Scientist: The binder covers a patch of helices, strands and loops, rich in charged side chains, on a KOW domain-containing protein from Bdellovibrionota.

The target sequence is MIKKKVKSSKKVTTKVTKKKIASKSVKKNFHNYQIENAKTIQDCEEIAIVDAYDEYEQAAGWFTCLEEVFCDCNEVLFMGEVVQFKYFDQGETSVTAVIGKKGKTAKVSLESIESIELIKPSRLQALWHKAYLEYHS

The starting antibody Fv is VH: EVQLVQSGAEVKKPGSSVKVSCKASGYTADLRAIHWVRQAPGQGLEWIGYINSQSGFTKYAQKFQGRVTLTSDKSTSTAYMELSSLRSEDTAVYYCARREPLVRGLGVWGQGTTVTVSS VL: DIQMTQSPSSLSASVGDRVTITCRASEHIDDELSWYQQKPGKVPKLLIYNADDLQEGVPSRFSGSGSGTDFTLTISSLQPEDVATYYCQHTFNMKRTFGQGTRLEIK

Predicted structure:
Amino acid sequence: MIKKKVKSSKKVTTKVTKKKIASKSVKKNFHNYQIENAKTIQDCEEIAIVDAYDEYEQAAGWFTCLEEVFCDCNEVLFMGEVVQFKYFDQGETSVTAVIGKKGKTAKVSLESIESIELIKPSRLQALWHKAYLEYHS
Amino acid sequence: EVQLVQSGAEVKKPGSSVKVSCKASGYTADLRAIHWVRQAPGQGLEWIGYINSQSGFTKYAQKFQGRVTLTSDKSTSTAYMELSSLRSEDTAVYYCARREPLVRGLGVWGQGTTVTVSS
Amino acid sequence: DIQMTQSPSSLSASVGDRVTITCRASEHIDDELSWYQQKPGKVPKLLIYNADDLQEGVPSRFSGSGSGTDFTLTISSLQPEDVATYYCQHTFNMKRTFGQGTRLEIK
């Protein structure tokens, strides 16, 4: 019930400093980084925002990772109801889920959906969903 | 109810290619992921890979990397599996399958397509 | 790719027997394991997912257990209609691998 939208207080640096550092010297060889190899929330963040210079590019990174991780997900729970999961949608600074039922669709926030896989241990989907929510809290 | 209907049996020569189709119908014609599995005569099940029909993302078992290509056509709700450089050991029944709702298991299966590779 | 090894390759048991089939993964897969039953000439049927969750419509004499690398399918009291080949399959890290199968027959 208690939900507080808090910008991540885990400070990588100031926003300006974070962009410059991420774009210049911190970048390492991420060419072989596999989304499935993430083990911690920190791993997910590093993978999602590699080469991202601003919030829009960060949203694109998160979108790409989430689409792959949830590629095999056909349904989610939304407000206690099983609904069709169609795809994620990238906004300017965030990722939303496009859900559907009986031909109608809606865009909803990722904190408003659950899946059985997130409740029962599905390591990768649970990890990446949680990482997204913590990064955007 | 979701059904997966596959194309008919194929007889192929070694070195050629085969392309099997899998058409989804029913309440979720907009499939996200379709898995492909084969079974050689008297043998066990082998997972080949999957494709997401929305994004085009694929994953392949290592054994099939480089010889299999999975594609899909969203407008017809049809997935395709193409296997190239066929050999006699590729003789098998090829299934498409998808998950049951909210379950990671493959609960919806096509009827299978028999591919026979012989000279 | 993660390898799945089933034991035994085949077995015979009498109606009413408790039957146990095991599956070992080459690396830790948490509980991301499913069990399938395949009767001759039929498509595979999902029995168990998430290691121990029984699929709807599957008789309660079937159960699954295990986590990590070692998993077990149990039939508490074998019935004649349970003659089939049983497969495990992991779903870990967005891939899948079937075990080689276990053929179950009635004595």

Colleague: Numbering is sequential along each chain, with H: and L: marking the heavy and light chains and no prefix for the target. All the structures and outcomes here are computed, and none is measured.

Scientist: What does H:F57R/H:L102G do?

Colleague: It is predicted to weaken binding greatly. H:F57 in CDR-H2 rests against E68, and H:L102 in CDR-H3 against E75. The variant cannot be placed reliably, so its contacts are unknown. Losing either nonpolar side chain could be responsible.

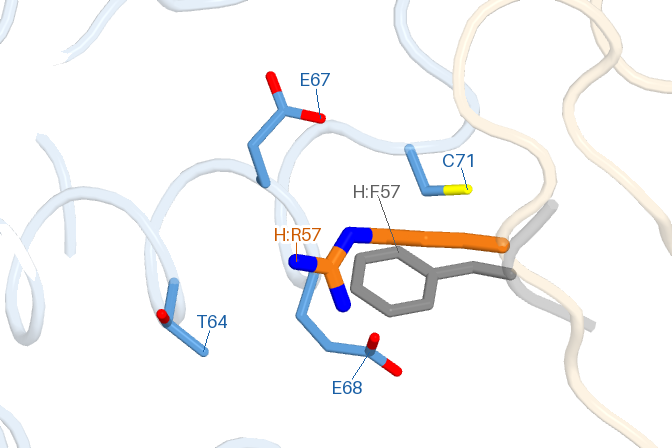
H:F57R near E67, E68 and C71, with the old side chain gray, the new one orange and target residues blue. These views use one predicted model apiece and draw its polar contacts as dashes; a bond that most other predictions lack is treated as absent in the text.

Scientist: And L:E32G, in CDR-L1?

Colleague: Weaker binding is predicted. The glutamate lies against S122 and hydrogen-bonds to the backbone of R123. The variant's position is uncertain, but glycine has no side chain to offer there.

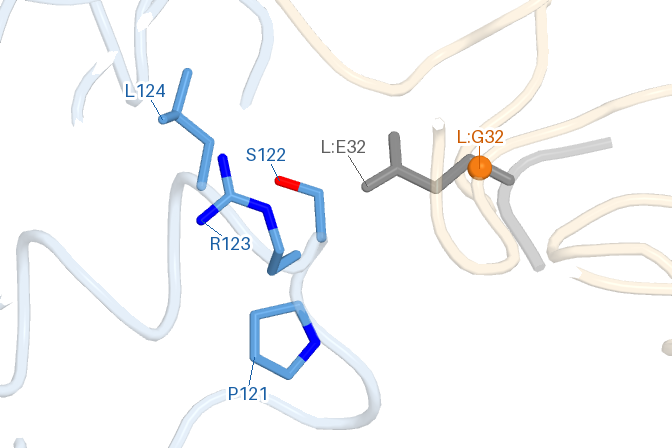
L:E32G beside S122 and R123.

Scientist: What about H:L102I/H:R104I?

Colleague: The pair is predicted to weaken binding. H:R104 touches E117 and S122 and hydrogen-bonds to the P121 backbone, a bond that isoleucine's side chain cannot make. At H:102, the branching changes beside E75. No dependable pose emerges, and the two effects cannot be separated.

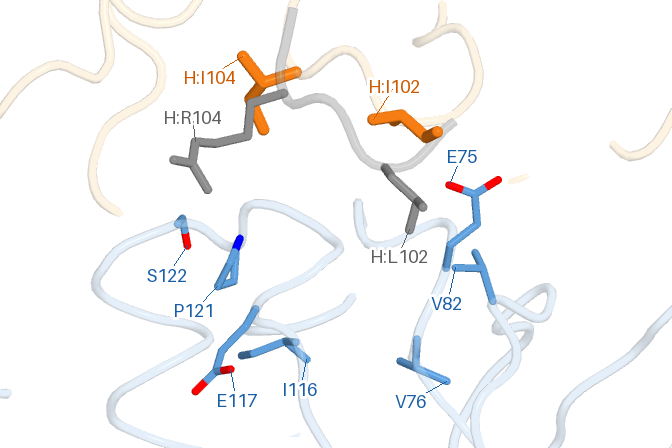
H:L102I/H:R104I with E75, E117, P121 and S122.

Scientist: How does H:F57N/L:M94K fare?

Colleague: Predicted binding is far weaker, with no trustworthy placement. L:M94 in CDR-L3 nestles among E36, E68, V69 and L124. A charge may be unwelcome beside that valine and leucine, but the ring at H:57 disappears too.

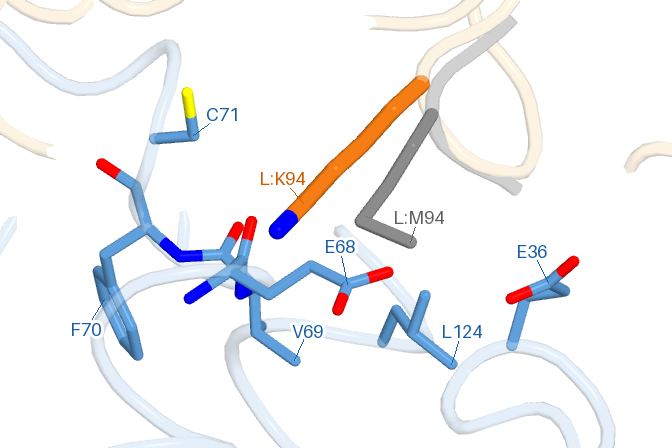
L:M94K, laid onto the earlier design's pose, near E36, E68, V69 and L124.

Scientist: What happens with L:E32P?

Colleague: This is predicted to weaken binding, and the pose is unresolved. Proline restricts the loop and, like glycine, lacks the carboxylate that reaches the R123 backbone, which may explain both results.

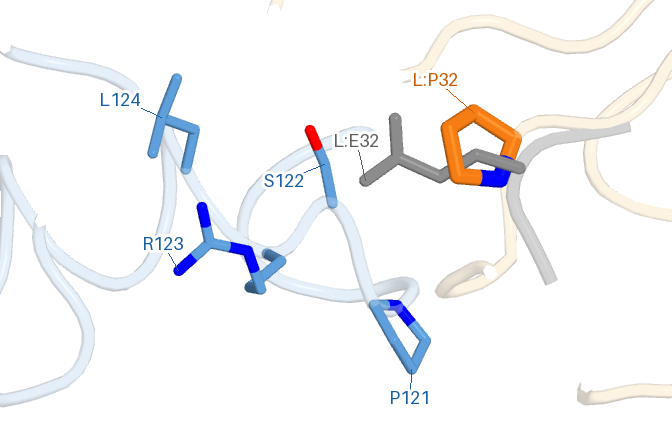
L:E32P, laid onto the earlier design's pose, near S122 and R123.

Scientist: And L:E32D/L:D53R?

Colleague: Binding is expected to weaken, again without a reliable structure. Aspartate keeps the charge but may fall short of R123. Meanwhile L:D53 in CDR-L2 sits against K120, which could repel an arginine. Either might be the cause.

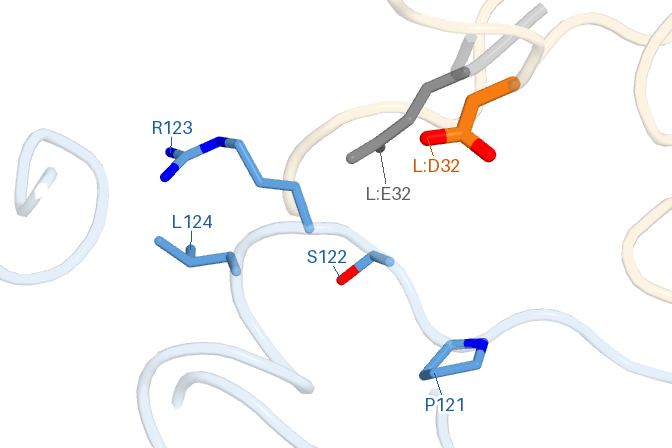
L:E32D next to S122 and R123.

Scientist: What comes of H:E100D/L:N50Y?

Colleague: Predicted binding is essentially unchanged. H:E100 has no consistent contact, and aspartate only grazes N74. L:N50 brushes K120, whereas tyrosine leans on it and hydrogen-bonds to its backbone. H:R104 also gains a salt bridge with D72. These additions bring no clear benefit, and the starting design stays.

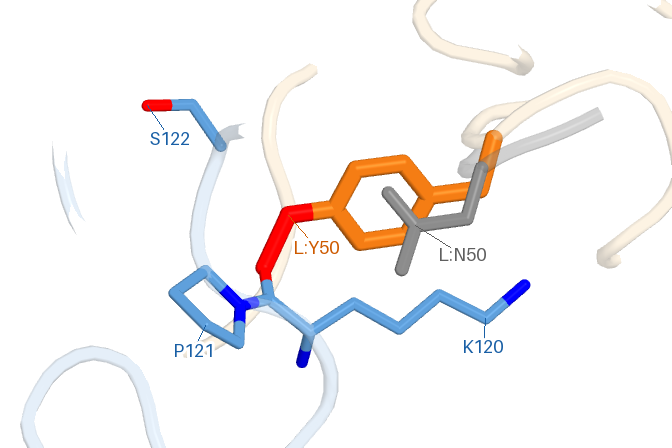
L:N50Y with K120, P121 and S122.

Scientist: How about H:L102P/L:N93S?

Colleague: That is predicted to weaken binding sharply, leaving the pose in doubt. L:N93 touches E36 and hydrogen-bonds to R123, and serine may be too short for that. Proline could also distort CDR-H3 beside E75.

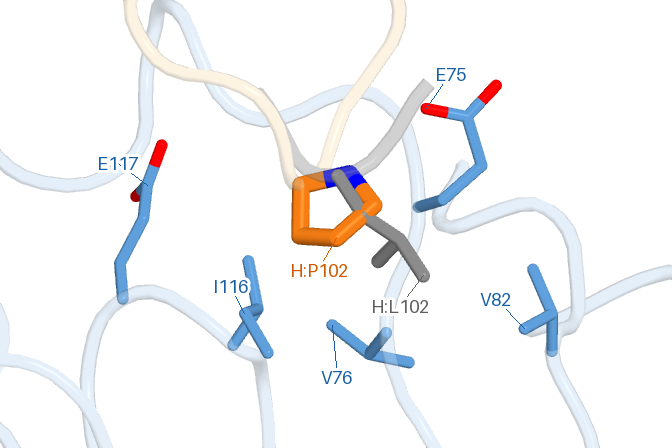
H:L102P, laid onto the earlier design's pose, near E75, V76 and E117.

Scientist: What does H:Y27K/L:M94L give?

Colleague: It is predicted to strengthen binding and becomes the best design so far. Neither residue at H:27 holds a contact. Leucine at L:94 keeps E68, V69 and L124 but lets go of E36, which forms a salt bridge with L:K95. H:R99 loses its salt bridge and packing with D72, and H:P101 leaves E75. Leucine may fit the nonpolar spot better, though neither substitution is tested alone. Both carry forward.

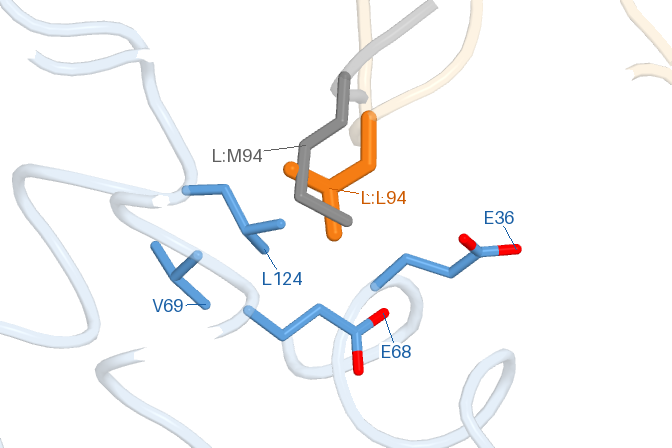
L:M94L among E36, E68, V69 and L124.

Scientist: On that design, what does L:K95H do?

Colleague: It leaves predicted binding about level and is not kept. The salt bridge to E36 becomes a hydrogen bond. L:L94 gains contact with E36 and H:R104 pairs with E117, while L:N93 loses its bond to the E36 backbone. The exchanges may cancel out.

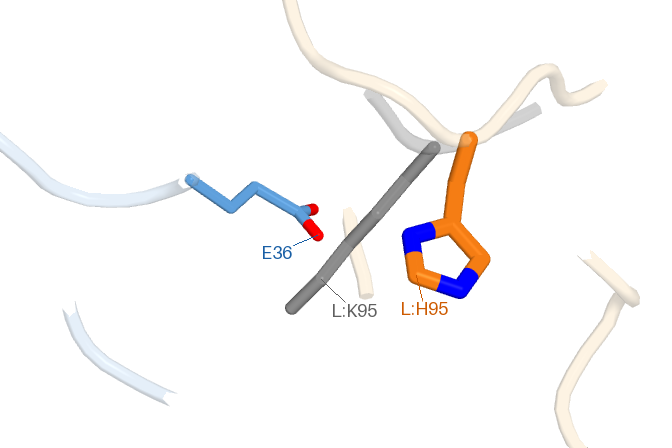
L:K95H beside E36.

Scientist: And H:R99I, in CDR-H3?

Colleague: The substitution is predicted to weaken binding. Arginine hydrogen-bonds to the D72 backbone and forms a salt bridge with E117. Isoleucine gives up both, resting against D72 while its backbone bonds to N74. H:P101 regains E75, but the H:H35 bond to D72 goes, as do the L:D31 and L:N50 contacts with K120. This acidic spot seems to favor a long, positive side chain.

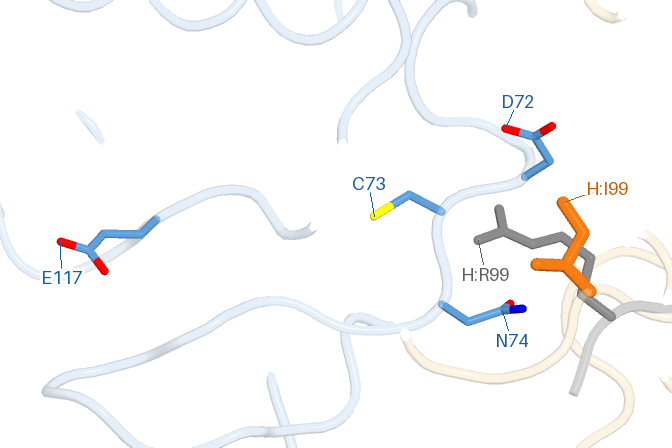
H:R99I with D72, N74 and E117.

Scientist: What about L:D30Y?

Colleague: There is little change in predicted binding, so the aspartate stays. It only skims R123, while tyrosine settles against it. The L:K95 salt bridge with E36 is lost, perhaps offsetting that gain.

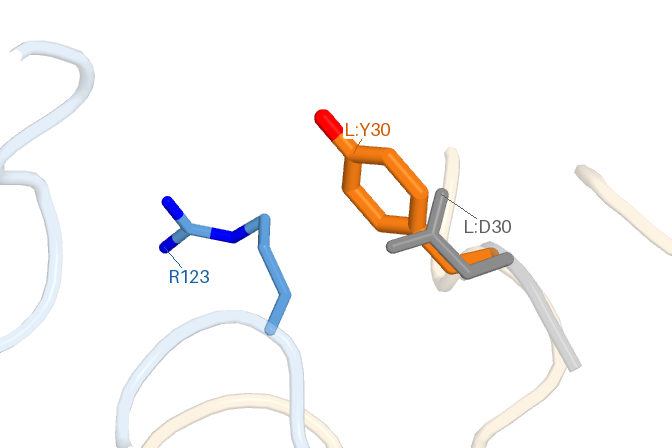
L:D30Y next to R123.

Scientist: How does H:F57Y fare?

Colleague: It is predicted to strengthen binding greatly, making this the best design so far. Phenylalanine now touches E68 and C71. Tyrosine keeps both, reaches E67 and hydrogen-bonds to E68, while H:R99 and the H:E100 backbone engage N74. Keeping the ring and adding a hydroxyl seems to suit this acidic helix, and the earlier arginine and asparagine both lack that ring.

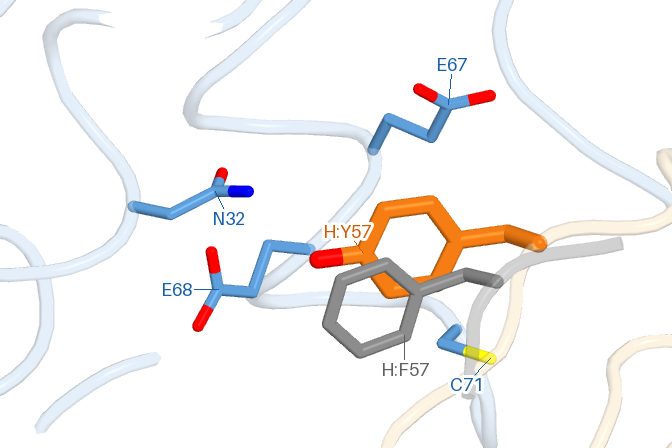
H:F57Y against E67, E68 and C71.

Scientist: With that carried forward, what does H:Q54Y do?

Colleague: Predicted binding strengthens, and this variant takes over as the best design so far. Glutamine in CDR-H2 lies against K86 and Y87 on a strand. Tyrosine keeps those contacts and adds a hydrogen bond to Q84, so its broad ring and polar tip probably both help.

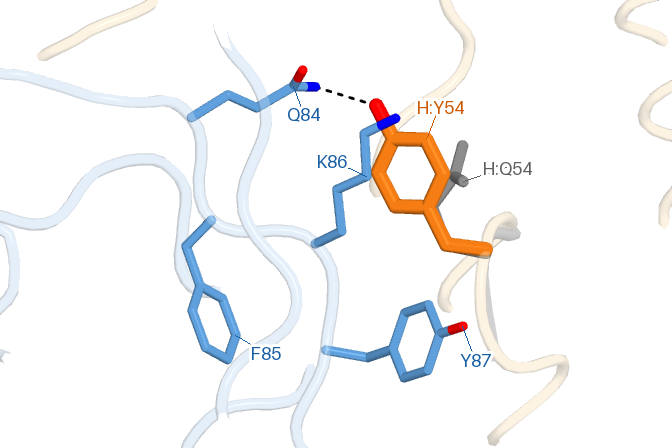
H:Q54Y along Q84, K86 and Y87.

Scientist: And H:L102K/L:K95I?

Colleague: Together they are predicted to weaken binding. H:L102 now touches E75, L118 and I119. Lysine keeps I119 and the backbone hydrogen bond to E75 but loses the other packing. Either residue at L:95 only grazes E36. Nearby, L:N93 loses its bonds to E36 and R123 and its contact with L124, though H:K59 gains E36 and L:N50 gains K120. The losses plausibly outweigh the gains, but neither substitution can be singled out.

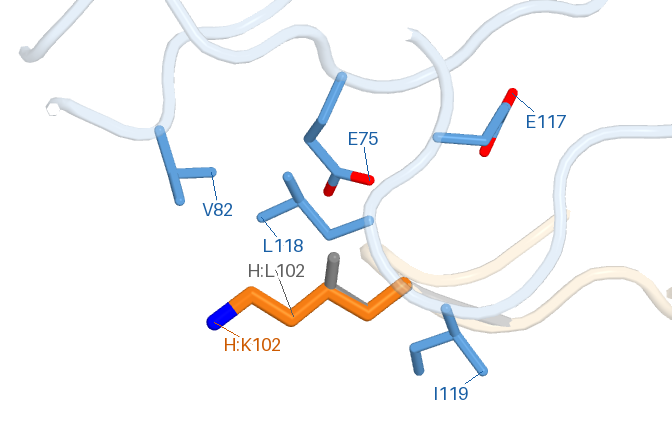
H:L102K near E75, L118 and I119.

Scientist: What happens with H:R104Y?

Colleague: Predicted binding holds about steady, and the arginine stays. It forms a salt bridge with E117 and hydrogen-bonds to Q125 and the K120 backbone. Tyrosine instead lies along E117, I119 and K120 and bonds to their backbone, while L:K95 regains its salt bridge with E36. Charge seems dispensable here when the side chain can still hydrogen-bond.

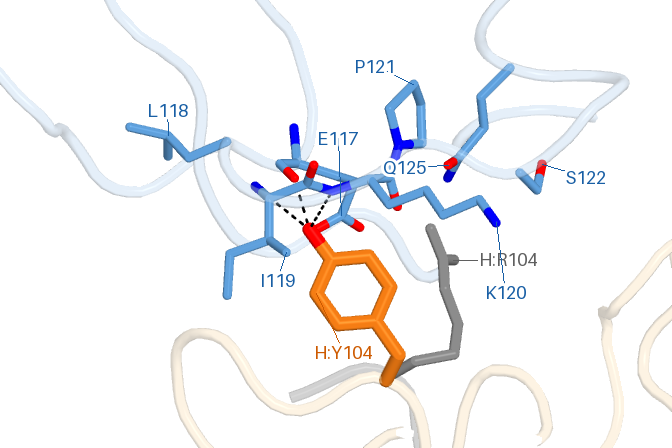
H:R104Y alongside E117, I119, K120 and Q125.

Scientist: Which design is best overall?

Colleague: The one carrying H:Y27K/H:Q54Y/H:F57Y/L:M94L. It is predicted to bind far more strongly than the start, and its interface is modelled with confidence.

Its sequence is VH: EVQLVQSGAEVKKPGSSVKVSCKASGKTADLRAIHWVRQAPGQGLEWIGYINSYSGYTKYAQKFQGRVTLTSDKSTSTAYMELSSLRSEDTAVYYCARREPLVRGLGVWGQGTTVTVSS VL: DIQMTQSPSSLSASVGDRVTITCRASEHIDDELSWYQQKPGKVPKLLIYNADDLQEGVPSRFSGSGSGTDFTLTISSLQPEDVATYYCQHTFNLKRTFGQGTRLEIK

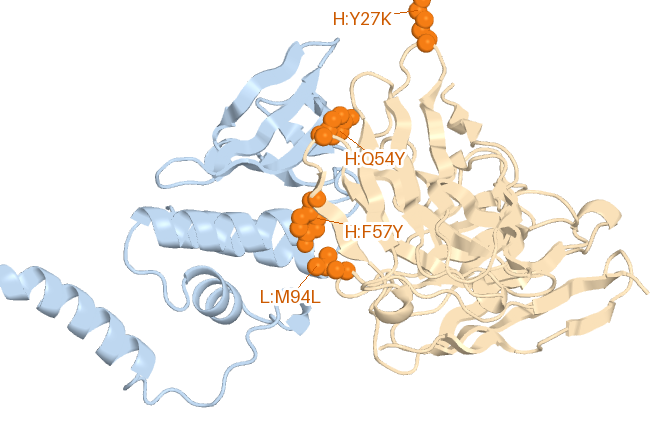
The final complex, with the target pale blue, the binder pale orange and side chains that differ from the start as orange spheres.

Scientist: So what does this target want from a binder?

Colleague: The predictions favor tyrosine at H:57, against E67, E68 and C71, and at H:54, against Q84, K86 and Y87. The H:57 hydrogen bond to E68 is absent from the final model, so that explanation is tentative. They also favor arginine at H:99, reaching D72 and E117, and glutamate at L:32, by the R123 backbone. H:H35 and L:R96 hold D72 as well, though neither is varied.

On evidence from paired substitutions, they favor leucine at L:94 and H:102, beside the target's nonpolar residues, and asparagine at L:93. H:104 accepts arginine or tyrosine, and added contact at L:30 or L:50 brings no clear gain. The predictions argue against glycine or proline at L:32, isoleucine at H:99 and, less certainly, removing the H:57 ring or putting lysine in place of either leucine.